The target is a LexA family protein from Adhaeribacter.

Target sequence: MENDIINLAKLVSAGFEVIETNGIEEIDIPFYSTPISAGFPSPAEDYLEDKINLQQLLIAHPSATYFLRVRGDSMRDANLHEGDILVVDRSLKPRINQIIIGLLDNEFTVKRLIKKQNQYYLQPENPAYPLIPLPEENSRFQTWGVVTWCIHKVR

Starting binder sequence: SERFRELGRAIFAFLSSEALQNLFDDDDDDDGSFVIFQLPQPIPEDGTPSQRLVARLISGLAVSDDDRLDEEEFVDKFEETFEEMEAANQ

Co-folded model of the target and the binder:
């Protein structure tokens, strides 16, 4: 818990902008009530009658979620552009092919976690940036959070 | 269908909400201003079929940065996106 304050200061030093989330966690939308069908839904109306809470769908763990503004272009080909906002969930265990916020040699970065030939890498989504092999030493790398969504404003 | 369009209206109201607009510190909250959520990775198979469909629809909206939509236009786009997704699954 004390490391959260230090890690947030390091995120700012790395050029991420942390955004306060107080207003978003309180937005709900109406639920649609329905029995859940076994098997695949046929018409759209049948499975749209399930209860859906959009806030819970988009922000599953509000107390573990941070909003970070994107800077730079290392993830451009994954549609993470300068000024977009990342929804980062710190309660999730990272999986292969997810985009993560990682702390590598005390530097925060956003990259895709991949595995090739039994080696883990941090992959940028821009060919101008190098693929980064992860060290085997746990002290040099840790996942800070998993990027679950990217928010883009339509003007 | 009318139920699907009602879902689209609820999604638009959420995406155009002041709380989400305030994330960007912009003063341009005109009609048609909204945010979109995009998945930066393949959709996990967690959740109900309805939750996965809605996540795909929200993430799959083909809207450019300067394409403001009012509610009716958004709902039309939302239905179009669903129809395109259904055609691709055939």
């Amino acid at each position: 818990m004390e490391n959260d304050i230090i890690n947030l200061a390091k995120l700012v030093s790395a050029g991420f902008e942390v955004i306060e989330t107080n207003g978003i966690e309180e937005i709900d939308i109406p639920f649609y009530s329905t029995p859940i069908s076994a098997g695949f839904p046929s018409p759209a109306e049948d499975y749209l009658e399930d209860k859906i809470n959009l806030q819970q769908l988009l922000i599953a763990h509000p107390s573990a979620t941070y909003f970070l503004r994107v800077r730079g272009d290392s993830m451009r080909d994954a549609n993470l552009h300068e000024g977009d906002i990342l929804v980062v969930d710190r309660s999730l265990k990272p999986r292969i092919n997810q985009i993560i916020i990682g702390l590598l040699d005390n530097e925060f970065t956003v990259k895709r976690l991949i595995k090739k030939q039994n080696q883990y890498y941090l992959q940028p989504e821009n060919p101008a940036y190098p693929l980064i092999p992860l060290p085997e030493e746990n002290s040099r790398f840790q996942t800070w959070g998993v990027v679950t969504w990217c928010i883009h404003k339509v003007r | 269908s009318e139920r699907f369009r009602e879902l689209g209206r609820a999604i638009f109201a959420f995406l155009s909400s002041e709380a989400l607009q305030n994330l960007f510190d912009d003063d341009d909250d005109d009609d048609g201003s909204f945010v979109i959520f995009q998945l930066p990775q393949p959709i996990p198979e967690d959740g109900t079929p309805s939750q996965r469909l809605v996540a795909r629809l929200i993430s799959g909206l083909a809207v450019s940065d300067d394409d403001r939509l009012d509610e009716e236009e958004f709902v039309d786009k939302f239905e179009e996106t669903f129809e395109e997704m259904e055609a691709a699954n055939q």

Nothing here was tested at the bench: all structures and effects on binding are model predictions.

The first variant is P40Q, in a binder loop where proline lies against target I99, V147 and T148. It is predicted to boost binding and is carried forward. Glutamine contacts target V147 through C150 and makes a backbone hydrogen bond with T148. Unlike proline it has a backbone NH, which probably lets the binder's strand pair further along the target's.

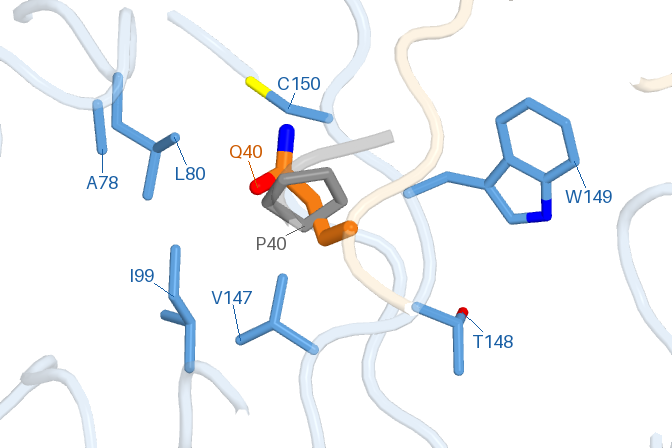
P40Q near target T148, W149 and C150, with the old side chain gray, the new one orange and target residues blue. In every panel, a dashed line is a polar contact in that particular model; the description keeps to bonds found in a majority of the models.

R68A shortens a loop arginine that touches target R155 and hydrogen-bonds to its backbone. The replacement is predicted to be neutral and is not kept. Alanine only grazes the target, so the arginine's contacts seem dispensable.

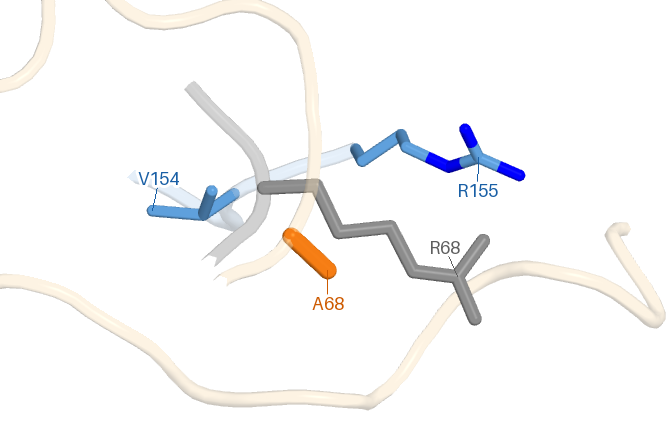
R68A beside target V154 and R155.

In the binder's strand, I36Q replaces an isoleucine that touches target V154 and pairs with the H152 backbone. Predicted affinity is about level, and the best design so far stands. Glutamine preserves both interactions and also leans on H152, suggesting that backbone pairing matters more here than a hydrophobic side chain.

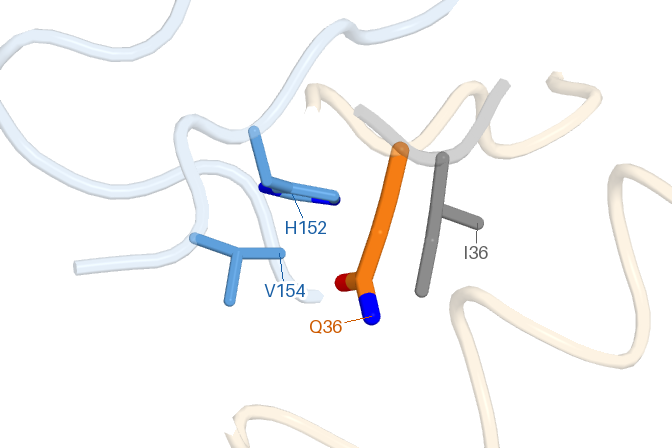
I36Q with target H152 and V154.

R68K returns to the arginine beside target R155. No clear gain or loss is predicted, so arginine stays. Lysine retains the contact without the hydrogen bond, which again appears unnecessary.

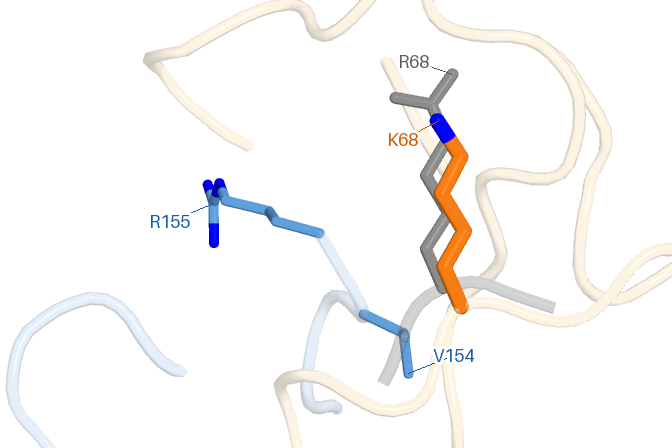
R68K next to target V154 and R155.

S16T/L20M/D67R alters a helix 1 serine with no lasting contact, a helix 2 leucine grazing target I24, and a loop aspartate grazing target V154. The result is a predicted loss. Methionine sits more firmly on I24, but binder L23 loses its backbone hydrogen bond to target R69. No replacement can be singled out.

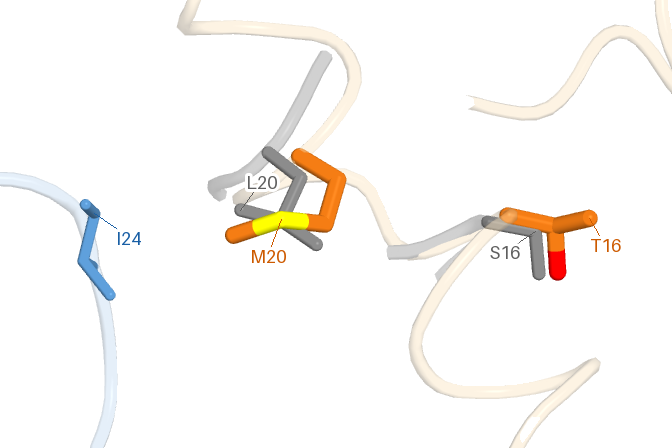
L20M and S16T, with target I24.

F14E/L23A/S50G touches three helices. Binder F14 rests on target I27, I29, L54 and L58, binder L23 on I24, F67 and I85, and binder S50 on F31 and I52. The variant is predicted to destabilize the complex severely, and no reliable binding arrangement emerges. Putting a charge on a hydrophobic patch while trimming two other contacts is a plausible cause.

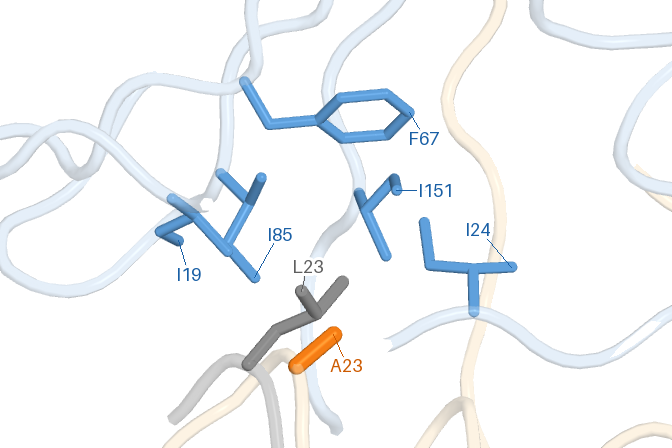
L23A among target I24, F67 and I85.

Q21L/I36Q/D65T combines the earlier strand replacement, beside target V154, with changes to a helix 2 glutamine hydrogen-bonded to target K153 and a loop aspartate without steady contact. Predicted affinity is higher, making this the best design so far. Leucine lies against K153, perhaps favoring the hydrocarbon part of the lysine, while threonine stays clear of the target. Since I36Q alone was neutral, the gain probably needs at least one of the other two.

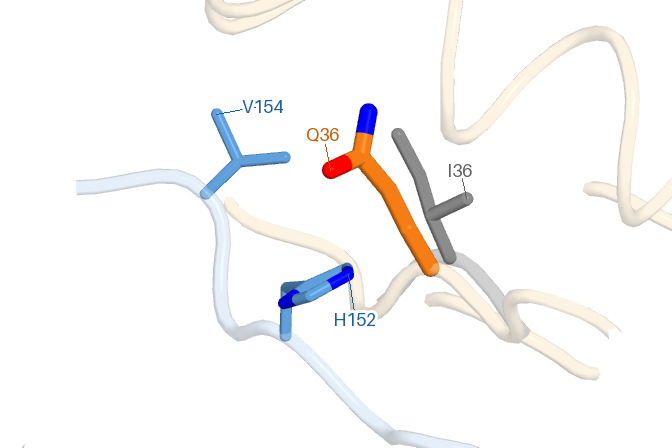
I36Q alongside target H152 and V154.

Next is R3Y/I11V/R68H. In helix 1, R3 touches target Y32 and I11 touches target L54, while the loop's R68 meets target V154 and R155. Together they are predicted to be deleterious. Tyrosine contacts target I36, histidine keeps the R155 hydrogen bond, and valine scarcely reaches L54. Binder L7, A10 and F14 also lose contacts, so a looser helix 1 may be responsible.

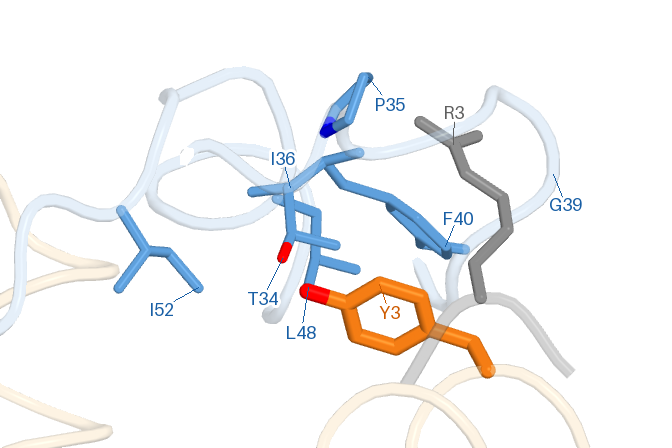
R3Y near target I36, F40 and L48.

E80R reverses a charge in helix 4, at a position with no steady target contact. Predicted binding is essentially unchanged, and glutamate stays. Arginine finds no partner either, which likely explains the indifference.

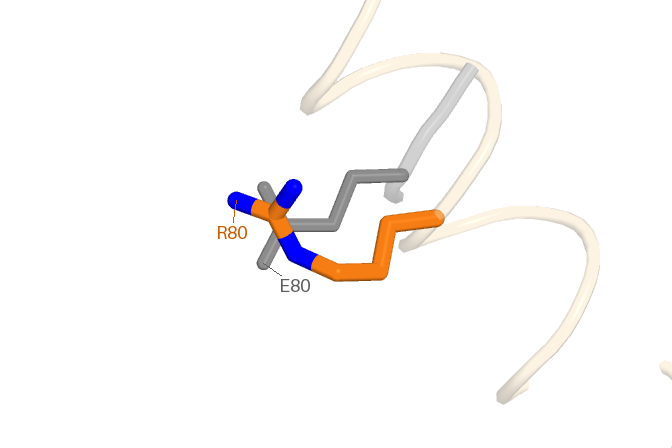
E80R, with no target residue close enough to draw.

F4H/L20A/Q41L changes a helix 1 phenylalanine lacking stable contact, the leucine on target I24, and a loop glutamine on target T148. This is predicted to diminish binding. Leucine 41 adds target Q98 and V146 to its neighbors, but alanine lets go of I24, and histidine makes no lasting contact. The lost packing may outweigh the new, though the effects cannot be separated.

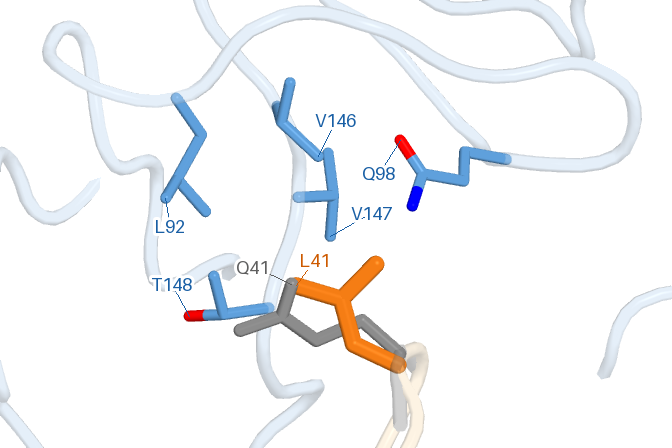
Q41L near target Q98, V146 and T148.

F4W/A19V/L23G replaces the same phenylalanine and two helix 2 residues: A19, which skims target G23, I24 and E25, and L23, which sits on target F67. A large loss is predicted, with no dependable placement of the binder. Glycine removes a hydrophobic side chain and tends to weaken helices. Both variants that shrink L23 fare very poorly, although neither isolates it.

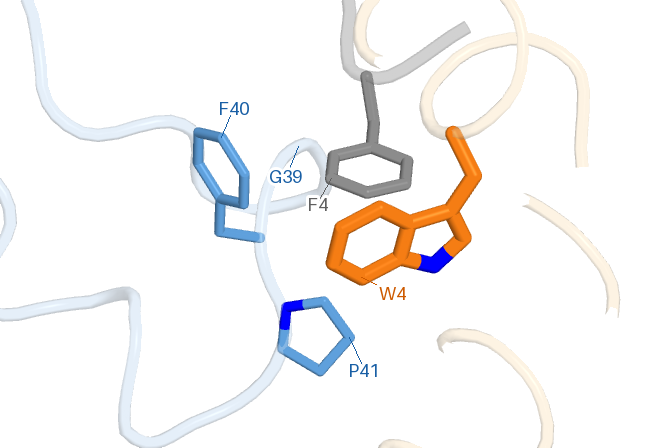
F4W, overlaid on the earlier design's pose, near target G39, F40 and P41.

T48S trims a loop threonine that only brushes target D50. The predicted effect is neutral, and threonine is retained. Serine brushes D50 in the same way, so the methyl group seems to add little.

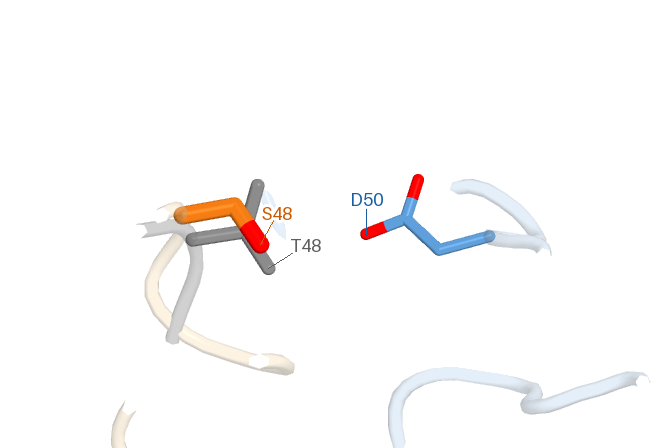
T48S beside target D50.

In F4I/Q38R/S50A, the phenylalanine changes along with strand residue Q38, which hydrogen-bonds to target N79 and H152, and helix 3 residue S50, which touches target F31 and D50. Predicted affinity is lower. Arginine keeps the backbone pairing with target C150 and bonds to the N79 backbone, but loses the H152 hydrogen bond. Alanine keeps only F31, and isoleucine makes no steady contact. Glutamine's amide, both donor and acceptor, may suit this polar spot better.

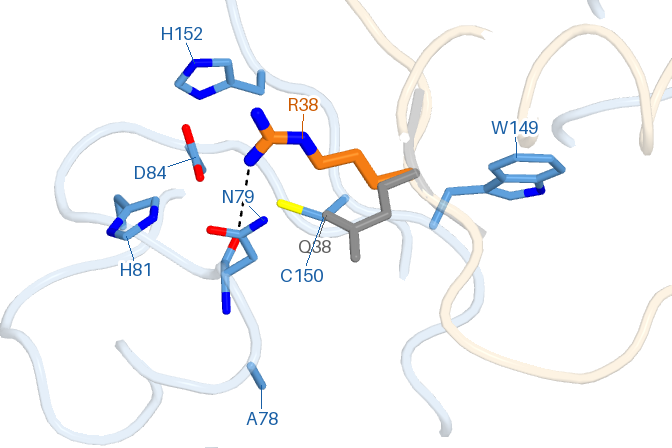
Q38R with target N79, C150 and H152.

D27S/Q41L/L53R pairs the replacement beside target T148 with changes at loop and helix 3 positions that have no lasting contact. It is predicted to destabilize the complex. Leucine 41 reaches target Q98, arginine grazes target P41 and S42, and serine stays uninvolved. Q41L now appears in two predicted losses, but the contacts offer no clear explanation.

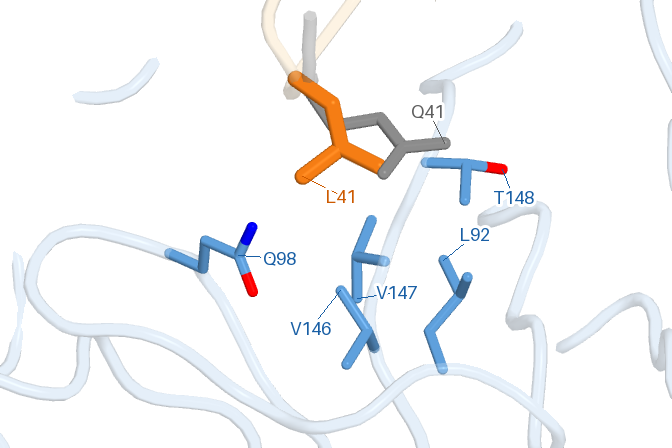
Q41L next to target Q98 and T148.

D30N/P49L/A55L alters a loop aspartate salt-bridged to target K153 and two helix 3 residues: P49, without steady contact, and A55, against target L57 and W149. The variant brings a predicted gain and becomes the best design so far. Asparagine hydrogen-bonds to K153, leucine 49 stays off the target, and leucine 55 contacts L57 and W149. The larger side chain may fill that hydrophobic patch better, and removing proline may steady the helix.

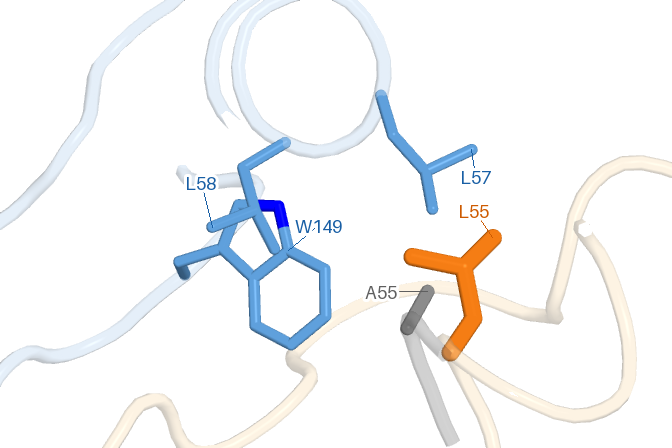
A55L facing target L57, L58 and W149.

L21S/D25N/F37W changes the leucine on target K153, a loop aspartate just reaching target R69, and the strand phenylalanine set among target L58, W149 and I151. It is predicted to diminish binding sharply, and the model cannot place the binder with confidence. Tryptophan may be too bulky for that site, and serine probably gives up the packing on K153.

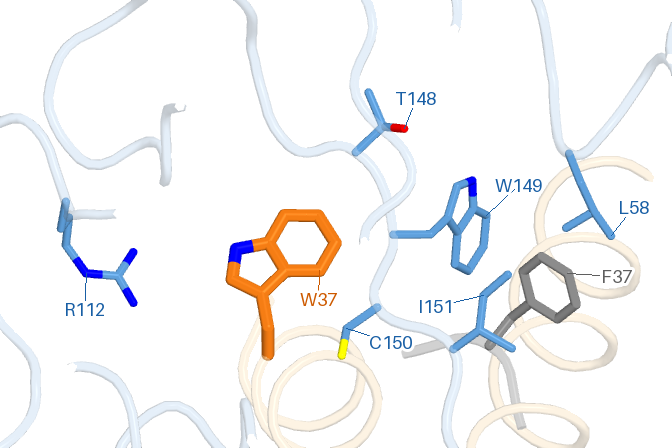
F37W, overlaid on the earlier design's pose, near target L58, W149 and I151.

S50L enlarges the helix 3 serine, which now touches target F40. Predicted affinity hardly moves, so serine remains. Leucine meets target F31 and I52 instead, apparently trading one contact for others of similar value.

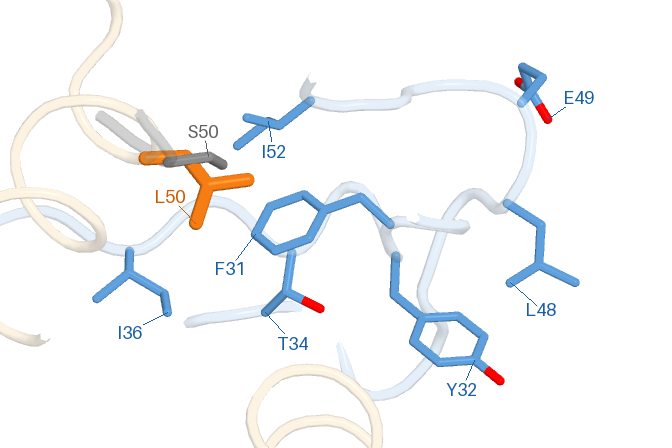
S50L near target F31 and I52.

A10R/F34Y/L55A changes a helix 1 alanine on target I36, a loop phenylalanine that touches and pairs with target V154, and the leucine on target L57 and W149. The combination is predicted to be deleterious. Arginine contacts target I29, while tyrosine and alanine keep the same partners. The loss fits a preference for leucine at 55, but a charge beside hydrophobic residues could also account for it.

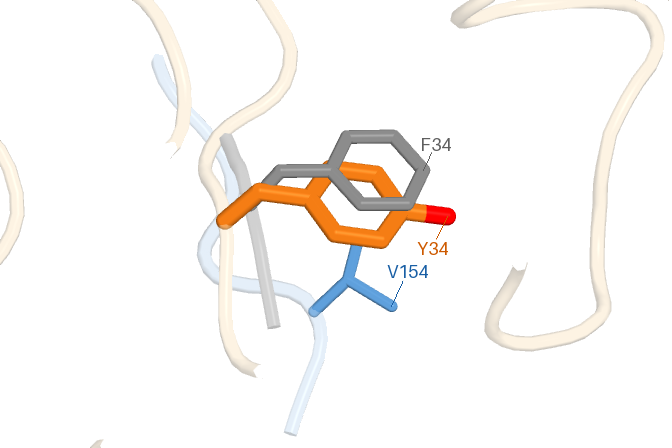
F34Y beside target V154.

The best design overall carries Q21L/D30N/I36Q/P40Q/P49L/A55L/D65T, a large predicted gain over the start, with a confidently modelled interface.

Final binder sequence: SERFRELGRAIFAFLSSEALLNLFDDDDDNDGSFVQFQLQQPIPEDGTLSQRLVLRLISGLAVSTDDRLDEEEFVDKFEETFEEMEAANQ

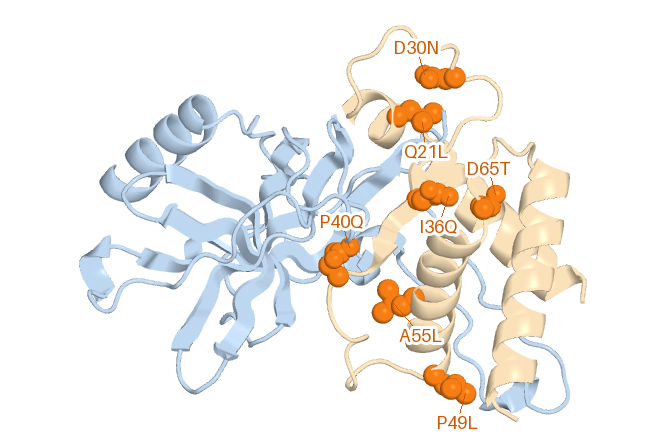
The final complex, with the target pale blue, the binder pale orange and side chains that differ from the start as orange spheres.

The predictions favor a binder whose residues 34, 36, 38 and 40 pair through their backbones with target V154, H152, C150 and T148. Glutamine is preferred to proline at binder position 40 and appears to suit the polar surroundings of 38. Hydrophobic side chains carry much of the rest: binder F14 on target L54 and L58, L23 and F24 around target I85, and F37, L39 and L55 around target W149. Target K153 and R155 take salt bridges from binder D26, and K153 also accepts a leucine at binder position 21 and an asparagine at 30. Binder positions 36, 48, 50, 68 and 80 tolerate the single replacements tried.

The predictions disfavor shrinking binder L23, putting a charge at 14 or enlarging F37, and more weakly, leucine at 41. Each of these cautions rests on variants with several replacements.